The target was a peptidoglycan-binding domain-containing protein from Alphaproteobacteria.

Target sequence: MDAVAGGRLGPGESGRLVEDLQADLAAFGYGLRVHGRYDDETRAVVGAFQRHWRQARVDGIADLETRGRLARLLRERV

Starting nanobody, numbered sequentially: QVQLVESGGGLVQAGGSLRLSCTASGYTFSIYRMAWYRQAPGKERELVAAIRDYRAIYYADSVKGRFTISRDNTKNTVSLQMDSLKPEDTAVYYCNAEVLGEDGNYLEEFWGQGTQVTVSS

Backbone model:
């Protein structure tokens, strides 16, 4: 099951958008596999990111705000 | 808000070429990802090609070597050059953009209205 663009990525989804998220989290410094499946490891890493960078809601779901914060932080390091 | 303006669709014979273009316009924004999706009748919408902020480019296996995505950041335009077209490429093609909002705290997603590509045999 591939993720379709619709803003949020979460458990059970798979595909290129999930792979891109994992690659971005890895580039930011988290240890996780980049394989395109939103598994428990991915949820845990997203939660860890949220705990540090989007504390309003820590649910392990890569919504548009979570993905936006990650994208912004990566851009600022470049 | 951001508007996506698509062009370039049409009818073409198998083996022919088309170039799709999509320009993002609106107030101040920063584009994170631009992509082309397509949807044929009775099928799920599928990602065809994408280009990200870090210049990472993706192609679906079914179009590799035939389609080329390119981005002109000075005009906020993404193009999809489609060569060696097959009847199986017939679909409505949608431009998709993910954009960092002005305050930079979230992504916003925008879609074009779609443009028909028809490849006759």
């Amino acid at each position: 099951m591939d993720a379709v663009a619709g803003g949020r990525l979460g458990p059970g989804e798979s595909g290129r958008l999930v792979e891109d998220l994992q690659a971005d989290l890895a580039a930011f410094g988290y240890g996780l596999r980049v394989h395109g499946r939103y598994d428990d490891e991915t949820r845990a890493v997203v939660g860890a990111f949220q705990r540090h960078w989007r504390q309003a809601r820590v649910d392990g779901i890569a919504d548009l705000e979570t993905r936006g914060r990650l994208a912004r932080l990566l851009r600022e390091r470049v | 808000q951001v508007q996506l303006v698509e062009s370039g669709g049409g009818l073409v014979q198998a083996g022919g070429s088309l170039r799709l273009s999509c320009t993002a316009s609106g107030y101040t924004f920063s584009i994170y990802r631009m992509a082309w999706y397509r949807q044929a009748p009775g099928k799920e919408r599928e990602l065809v090609a994408a280009i990200r902020d870090y210049r990472a480019i993706y192609y679906a296996d079914s179009v590799k070597g035939r389609f080329t995505i390119s981005r002109d950041n000075t005009k906020n335009t993404v193009s999809l050059q489609m060569d060696s077209l097959k009847p199986e490429d017939t679909a409505v093609y949608y431009c998709n953009a993910e954009v960092l909002g002005e305050d930079g705290n979230y992504l916003e997603e925008f879609w074009g209205q779609g443009t028909q590509v028809t490849v006759s045999s």

All structures and effects on binding were computed rather than measured.

Versus the starting design, which served as the initial parent sequence, Ser30Asn/Tyr58Glu was predicted to bind worse and was discarded. Neither sequence could be placed reliably on the target, so contacts could not explain the effect of these CDR1 and CDR2 changes.

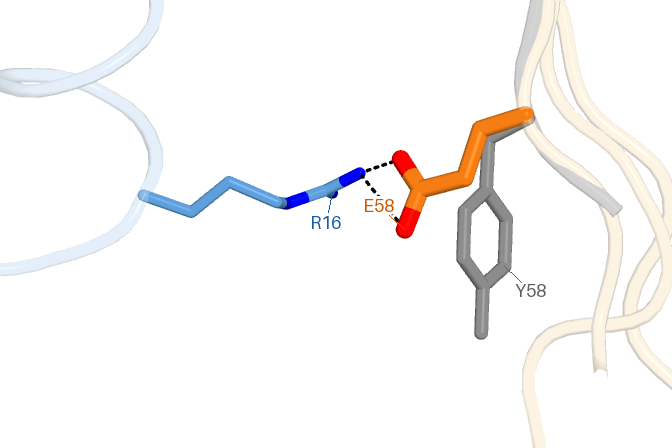
Tyr58Glu with target Arg16, the old binder overlaid on the new pose (old side chain gray, new orange, target residues blue). These views use one predicted model apiece and draw its polar contacts as dashes; a bond that most other predictions lack is treated as absent in the text.

The Ile31Pro variant, set against the parent sequence, was a roughly equivalent binder in the model and was not retained. The CDR1 proline only grazed target Arg75.

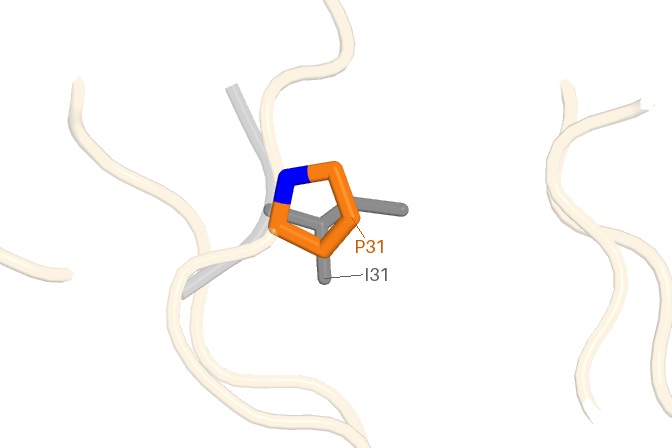
Ile31Pro, with no target residue near enough to be drawn.

Glu109Tyr was predicted to make the nanobody a better binder and became the parent sequence. The earlier design had no dependable placement, whereas the new CDR3 tyrosine rested against target Gly6 and Leu64. An aromatic ring probably suited this nonpolar patch better than a carboxylate, which is costly to remove from water.

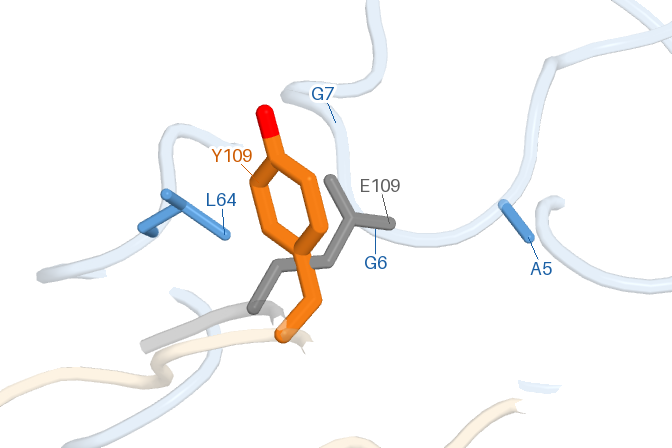
Glu109Tyr with target Ala5, Gly6, Gly7 and Leu64.

The computed effect of Asp53Tyr on binding was a reduction, and the change was dropped. In the parent sequence, CDR2 Asp53 formed a salt bridge with target Arg75. Tyrosine could not supply that charge, which may explain why the variant's position on the target became uncertain.

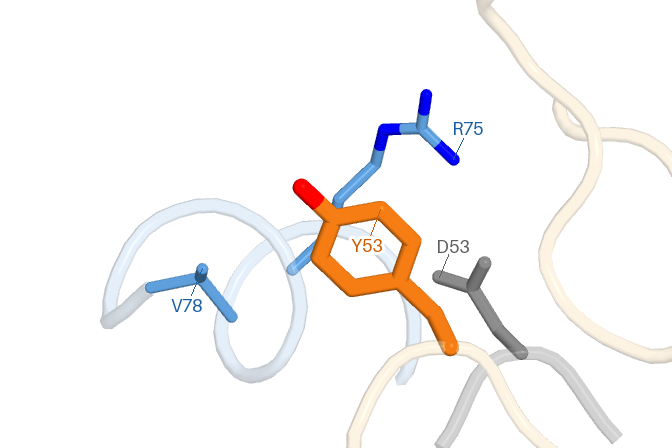
Asp53Tyr with target Arg75 and Val78.

Versus the parent sequence, Ile57Pro was predicted to bind better and was carried forward. Ile57 had made no persistent contact, and the proline merely brushed target Arg16, but the surrounding CDR2 contacts shifted. Binder Arg55 gained salt bridges with target Glu19 and Asp20, while approaching the like-charged Arg16. Binder Arg52 lost its bridge to Asp20, and binder Tyr54 lost contact with target Leu74 and Arg75. Proline restricts the backbone, so the benefit may have come through loop shape.

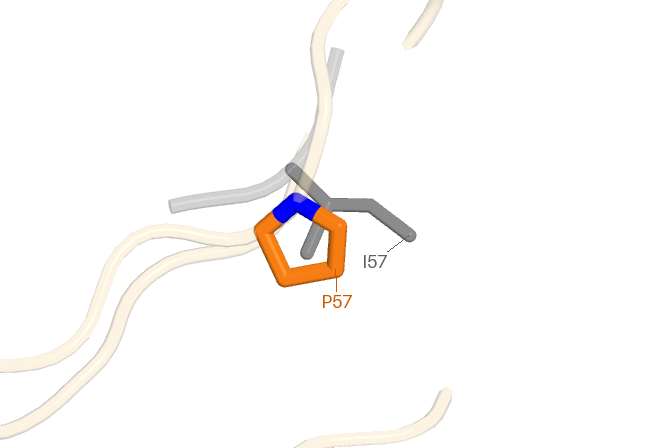
Ile57Pro, with no target residue within drawing range.

The Ser30Thr/Tyr106His variant was a stronger predicted binder and became the parent sequence. In CDR1, serine's hydrogen bond to target Arg75 gave way to packing by threonine. In CDR3, histidine lay against target Glu65 as tyrosine had. Framework Tyr37 also gained a hydrogen bond to the backbone of target Ala5. Neither change could be credited separately.

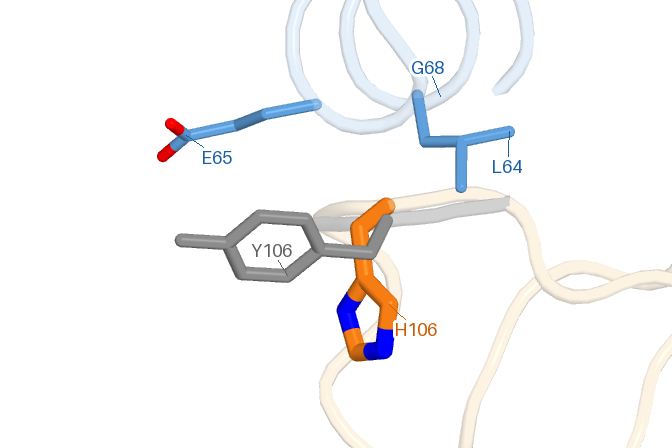
Tyr106His with target Leu64, Glu65 and Gly68.

Against the parent sequence, Tyr58Pro was predicted to leave the nanobody a poorer binder and was discarded. Both residues contacted target Arg16, but the backbone hydrogen bond from binder Ala56 to that arginine disappeared. Proline may have distorted the loop, and new contacts between binder Arg52 and target Asp20 did not compensate.

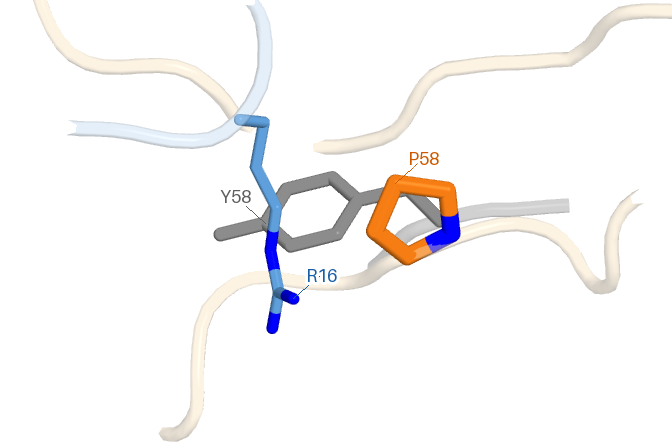
Tyr58Pro with target Arg16.

The modelled effect of Tyr58Arg on binding was a large reduction, so the parent sequence stood. The arginine formed salt bridges with target Glu19 and Asp20, but placed a positive charge beside target Arg16, where the aromatic ring had been. Binder Arg55 lost its own bridges to those acids and turned to target Asp24. The new pairs thus appeared largely to replace existing ones.

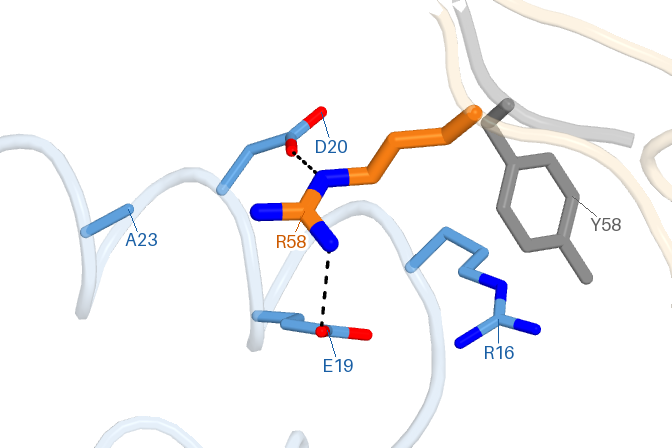
Tyr58Arg with target Arg16, Glu19, Asp20 and Ala23.

Versus the parent sequence, Asn105Asp was predicted to bind about equally well and was not adopted. The CDR3 asparagine had hydrogen-bonded to target Arg72. Aspartate packed and formed salt bridges with target Arg69 and Arg72, and added a backbone hydrogen bond with Arg69. The cost of desolvating the charges may have offset these additions.

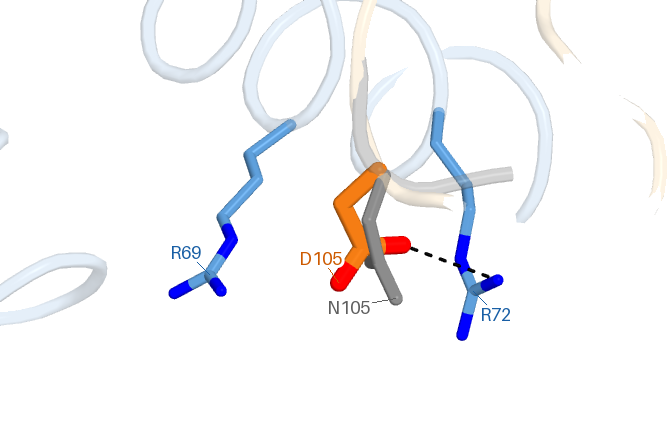
Asn105Asp with target Arg69 and Arg72.

The Tyr32Asn variant was a stronger binder in the model and became the parent sequence. The CDR1 tyrosine had hydrogen-bonded to target Asp24 and leaned on target Ala71, whereas asparagine only skimmed Ala71 and Arg75. Binder Arg52 replaced binder Arg33 in pairing with target Asp20, and binder Asn105 and Tyr109 gained packing against target Arg69 and Ala5, respectively. The Tyr37 hydrogen bond and the contact of binder Leu100 with Ala71 were lost. Removing the bulky ring may have let the loops settle more favorably.

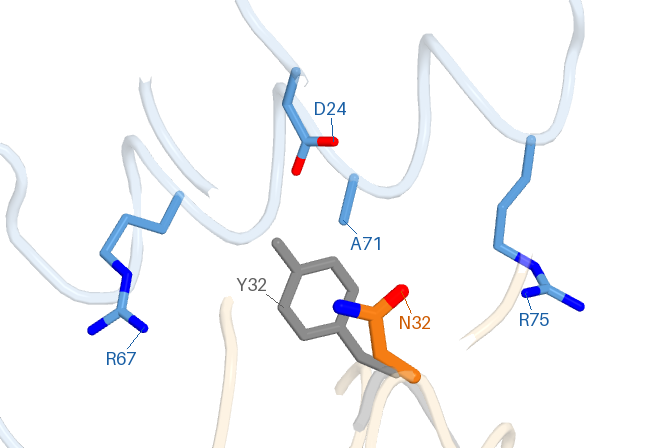
Tyr32Asn with target Asp24, Arg67, Ala71 and Arg75.

Against the parent sequence, Tyr58Trp was predicted to yield a poorer binder and was set aside. Tryptophan kept the contact with target Arg16, but binder Arg55 again exchanged target Glu19 and Asp20 for Asp24. The larger ring may have disturbed the neighboring charge pairs.

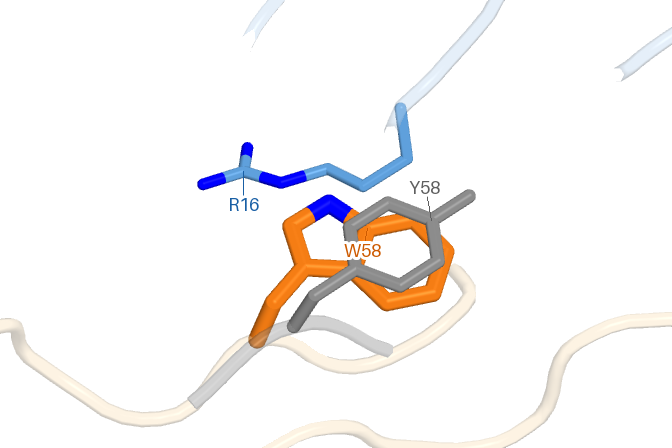
Tyr58Trp with target Arg16.

The predicted effect of Gly104Asn/Tyr109Phe on binding was a reduction, and neither CDR3 change was kept. Position 104 retained its backbone hydrogen bond to target Arg72. Phenylalanine still covered target Ala5, Gly6 and Leu64, but lost tyrosine's packing and hydrogen bond with target Arg67. The missing hydroxyl was a plausible cause, although replacing the flexible glycine could also have contributed.

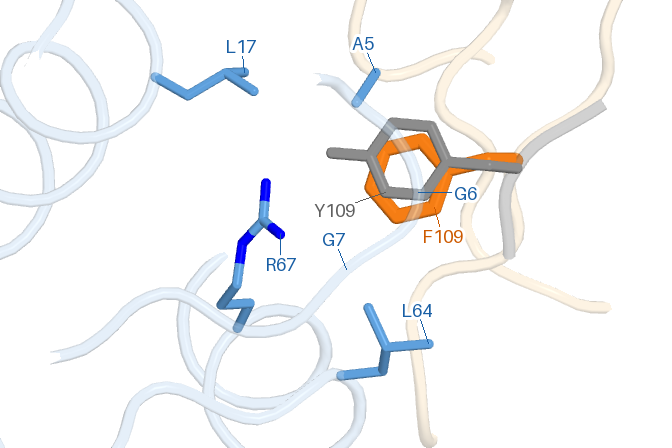
Tyr109Phe with target Ala5, Gly6, Gly7, Leu17, Leu64 and Arg67.

Versus the parent sequence, the reversion Tyr109Glu was predicted to bind worse and was discarded. Glutamate touched target Ala5 and hydrogen-bonded to the backbone of target Gly6, but gave up the contacts with target Leu64 and Arg67. This agreed with the earlier preference for a ring at this site.

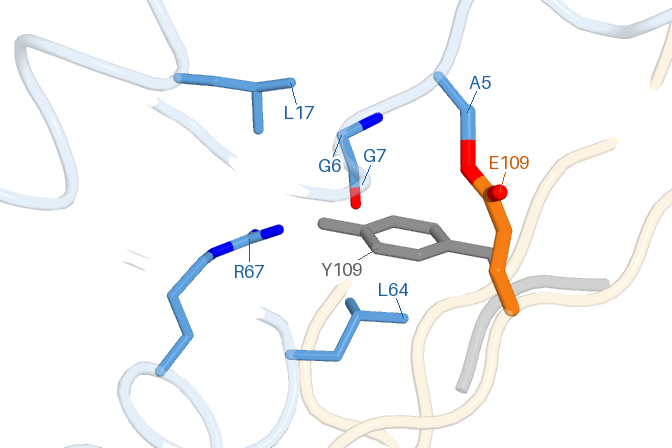
Tyr109Glu with target Ala5, Gly6, Gly7, Leu17, Leu64 and Arg67.

The Tyr58Asn variant was a much weaker predicted binder than the parent sequence and was dropped. Asparagine still touched target Arg16, and no contact was lost elsewhere, so the contacts did not account for so large a decline. A small amide may be a poor substitute for an aromatic face against arginine.

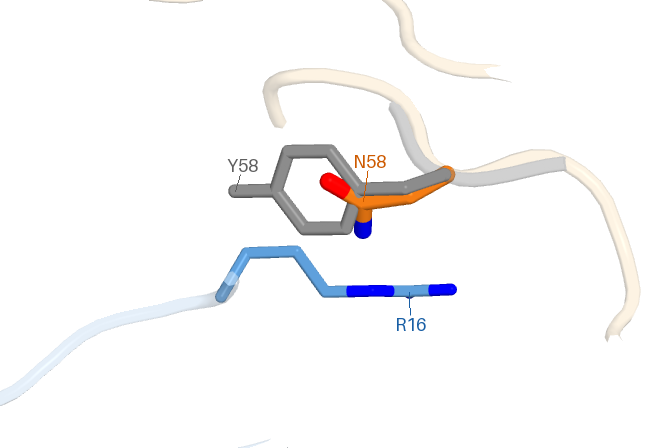
Tyr58Asn with target Arg16.

Arg52Gly was predicted to leave the nanobody a far poorer binder and was not retained. The CDR2 arginine had bridged target Asp20 and Asp24, whereas glycine made no lasting contact. Binder Arg33 and Tyr54 took up interactions with these acids, but Arg33 left target Leu17, and binder Arg55 left target Glu19 and Ala23. Arg52 therefore appeared to anchor this charged region.

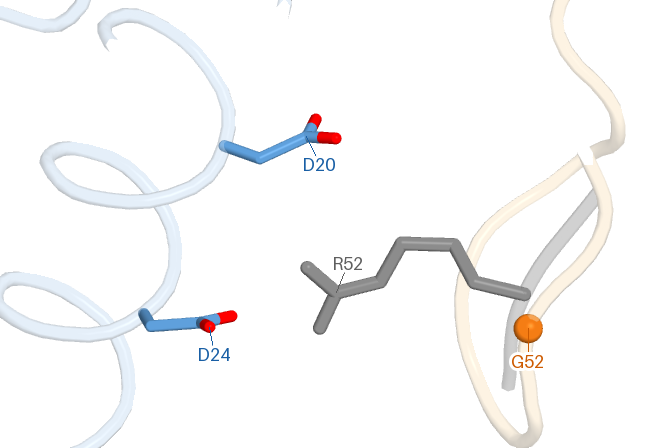
Arg52Gly with target Asp20 and Asp24.

The computed effect of Thr30Val/Tyr58Lys on binding was a large reduction, and the variant was discarded. In the parent sequence, Thr30 lay against target Arg75 and Tyr58 against target Arg16, but the variant could not be positioned reliably. Lysine near Arg16 might have been unfavorable, as arginine had seemed to be, although the two changes were not separated.

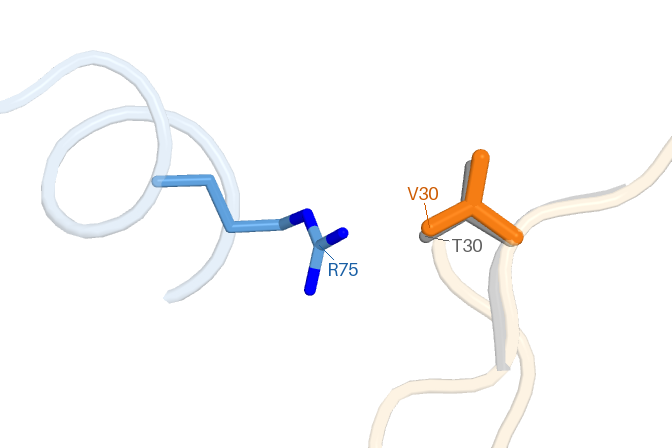
Thr30Val with target Arg75, the variant overlaid on the earlier design's pose.

Versus the parent sequence, Asn32Ser/Leu107Gly was predicted to bind far worse and was dropped. No dependable binding arrangement emerged. Asn32 had made only marginal contact, whereas CDR3 Leu107 had shared a backbone hydrogen bond with target Leu64 and nestled against target Arg67 and Gly68. Losing the leucine was the likelier cause, but was not tested alone.

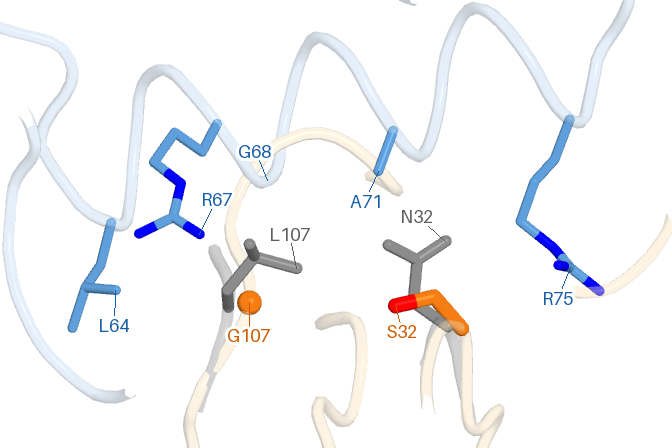
Leu107Gly and Asn32Ser with target Leu64, Arg67, Gly68, Ala71 and Arg75, the variant overlaid on the earlier design's pose.

The Tyr58Arg variant, now made in the parent sequence carrying Asn32, was again a much weaker predicted binder and was not kept. As before, Arg58 sat beside target Arg16 and took over the salt bridges to target Glu19 and Asp20, while binder Arg55 moved to target Asp24.

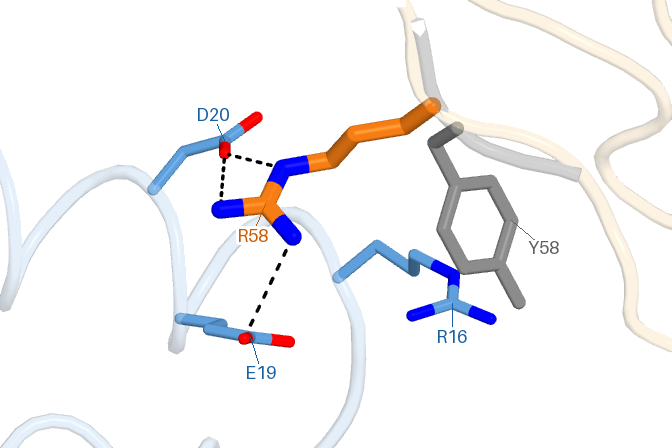
Tyr58Arg with target Arg16, Glu19 and Asp20.

Against the parent sequence, Tyr58Leu was predicted to give a far poorer binder and was discarded. Leucine only brushed target Arg16 and Asp20. Binder Arg33 lost target Leu17 and binder Arg55 lost target Glu19, and new salt bridges, including one from binder Asp61 to Arg16, did not compensate. Hydrophobicity alone appeared insufficient at this position.

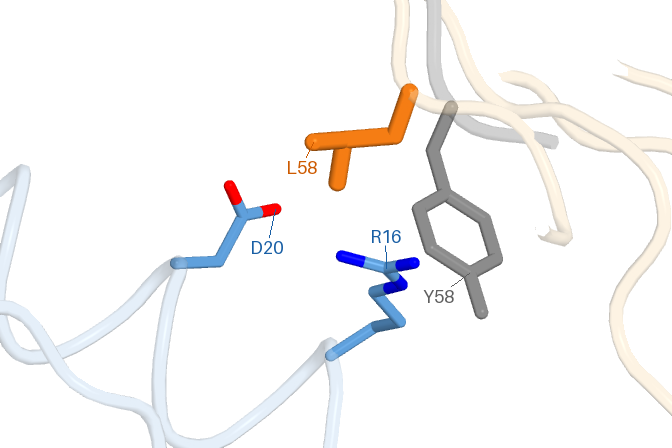
Tyr58Leu with target Arg16 and Asp20.

The best design overall carried Ser30Thr/Tyr32Asn/Ile57Pro/Tyr106His/Glu109Tyr. It was predicted to bind far better than the starting nanobody, with a confidently modelled interface.

Final sequence: QVQLVESGGGLVQAGGSLRLSCTASGYTFTINRMAWYRQAPGKERELVAAIRDYRAPYYADSVKGRFTISRDNTKNTVSLQMDSLKPEDTAVYYCNAEVLGEDGNHLEYFWGQGTQVTVSS

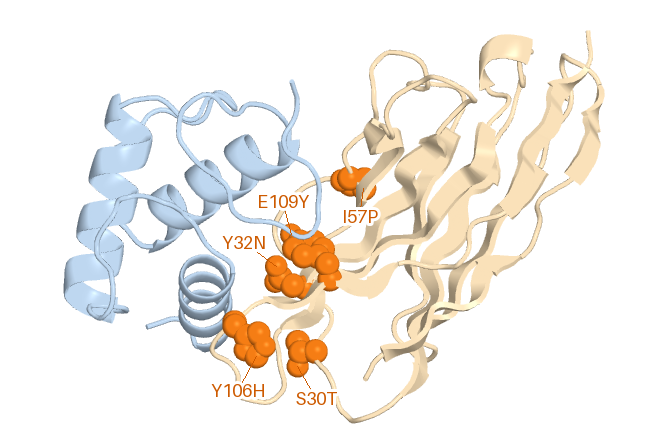
The final complex, with the target pale blue, the binder pale orange and side chains differing from the start shown as orange spheres.

On the target helix bearing Arg16 to Asp24, the predictions favored binder arginines facing the acids: Arg52 with Asp20 and Asp24, and Arg55 with Glu19 and Asp20. Target Arg16 was best met by binder Tyr58, probably through its aromatic face, and every replacement tried there fared worse. Proline was favored at binder position 57, and the smaller asparagine over tyrosine at position 32, although neither made much contact.

Along the target helix bearing Leu64 to Arg75, the predictions favored an acid at binder position 53 for Arg75, and a tyrosine at position 109 to cover Leu64 and the Ala5–Gly6 loop while hydrogen-bonding to Arg67. Binder Leu100 and Leu107 supplied nonpolar packing around target Gly68, and binder Glu98 paired with Arg67, although these were not tested individually. The predictions disfavored removing the charge at binder position 52 or 53, placing a positive residue at 58, or returning an acid to 109. Additional salt bridges, as at binder position 105, did not by themselves improve predicted binding.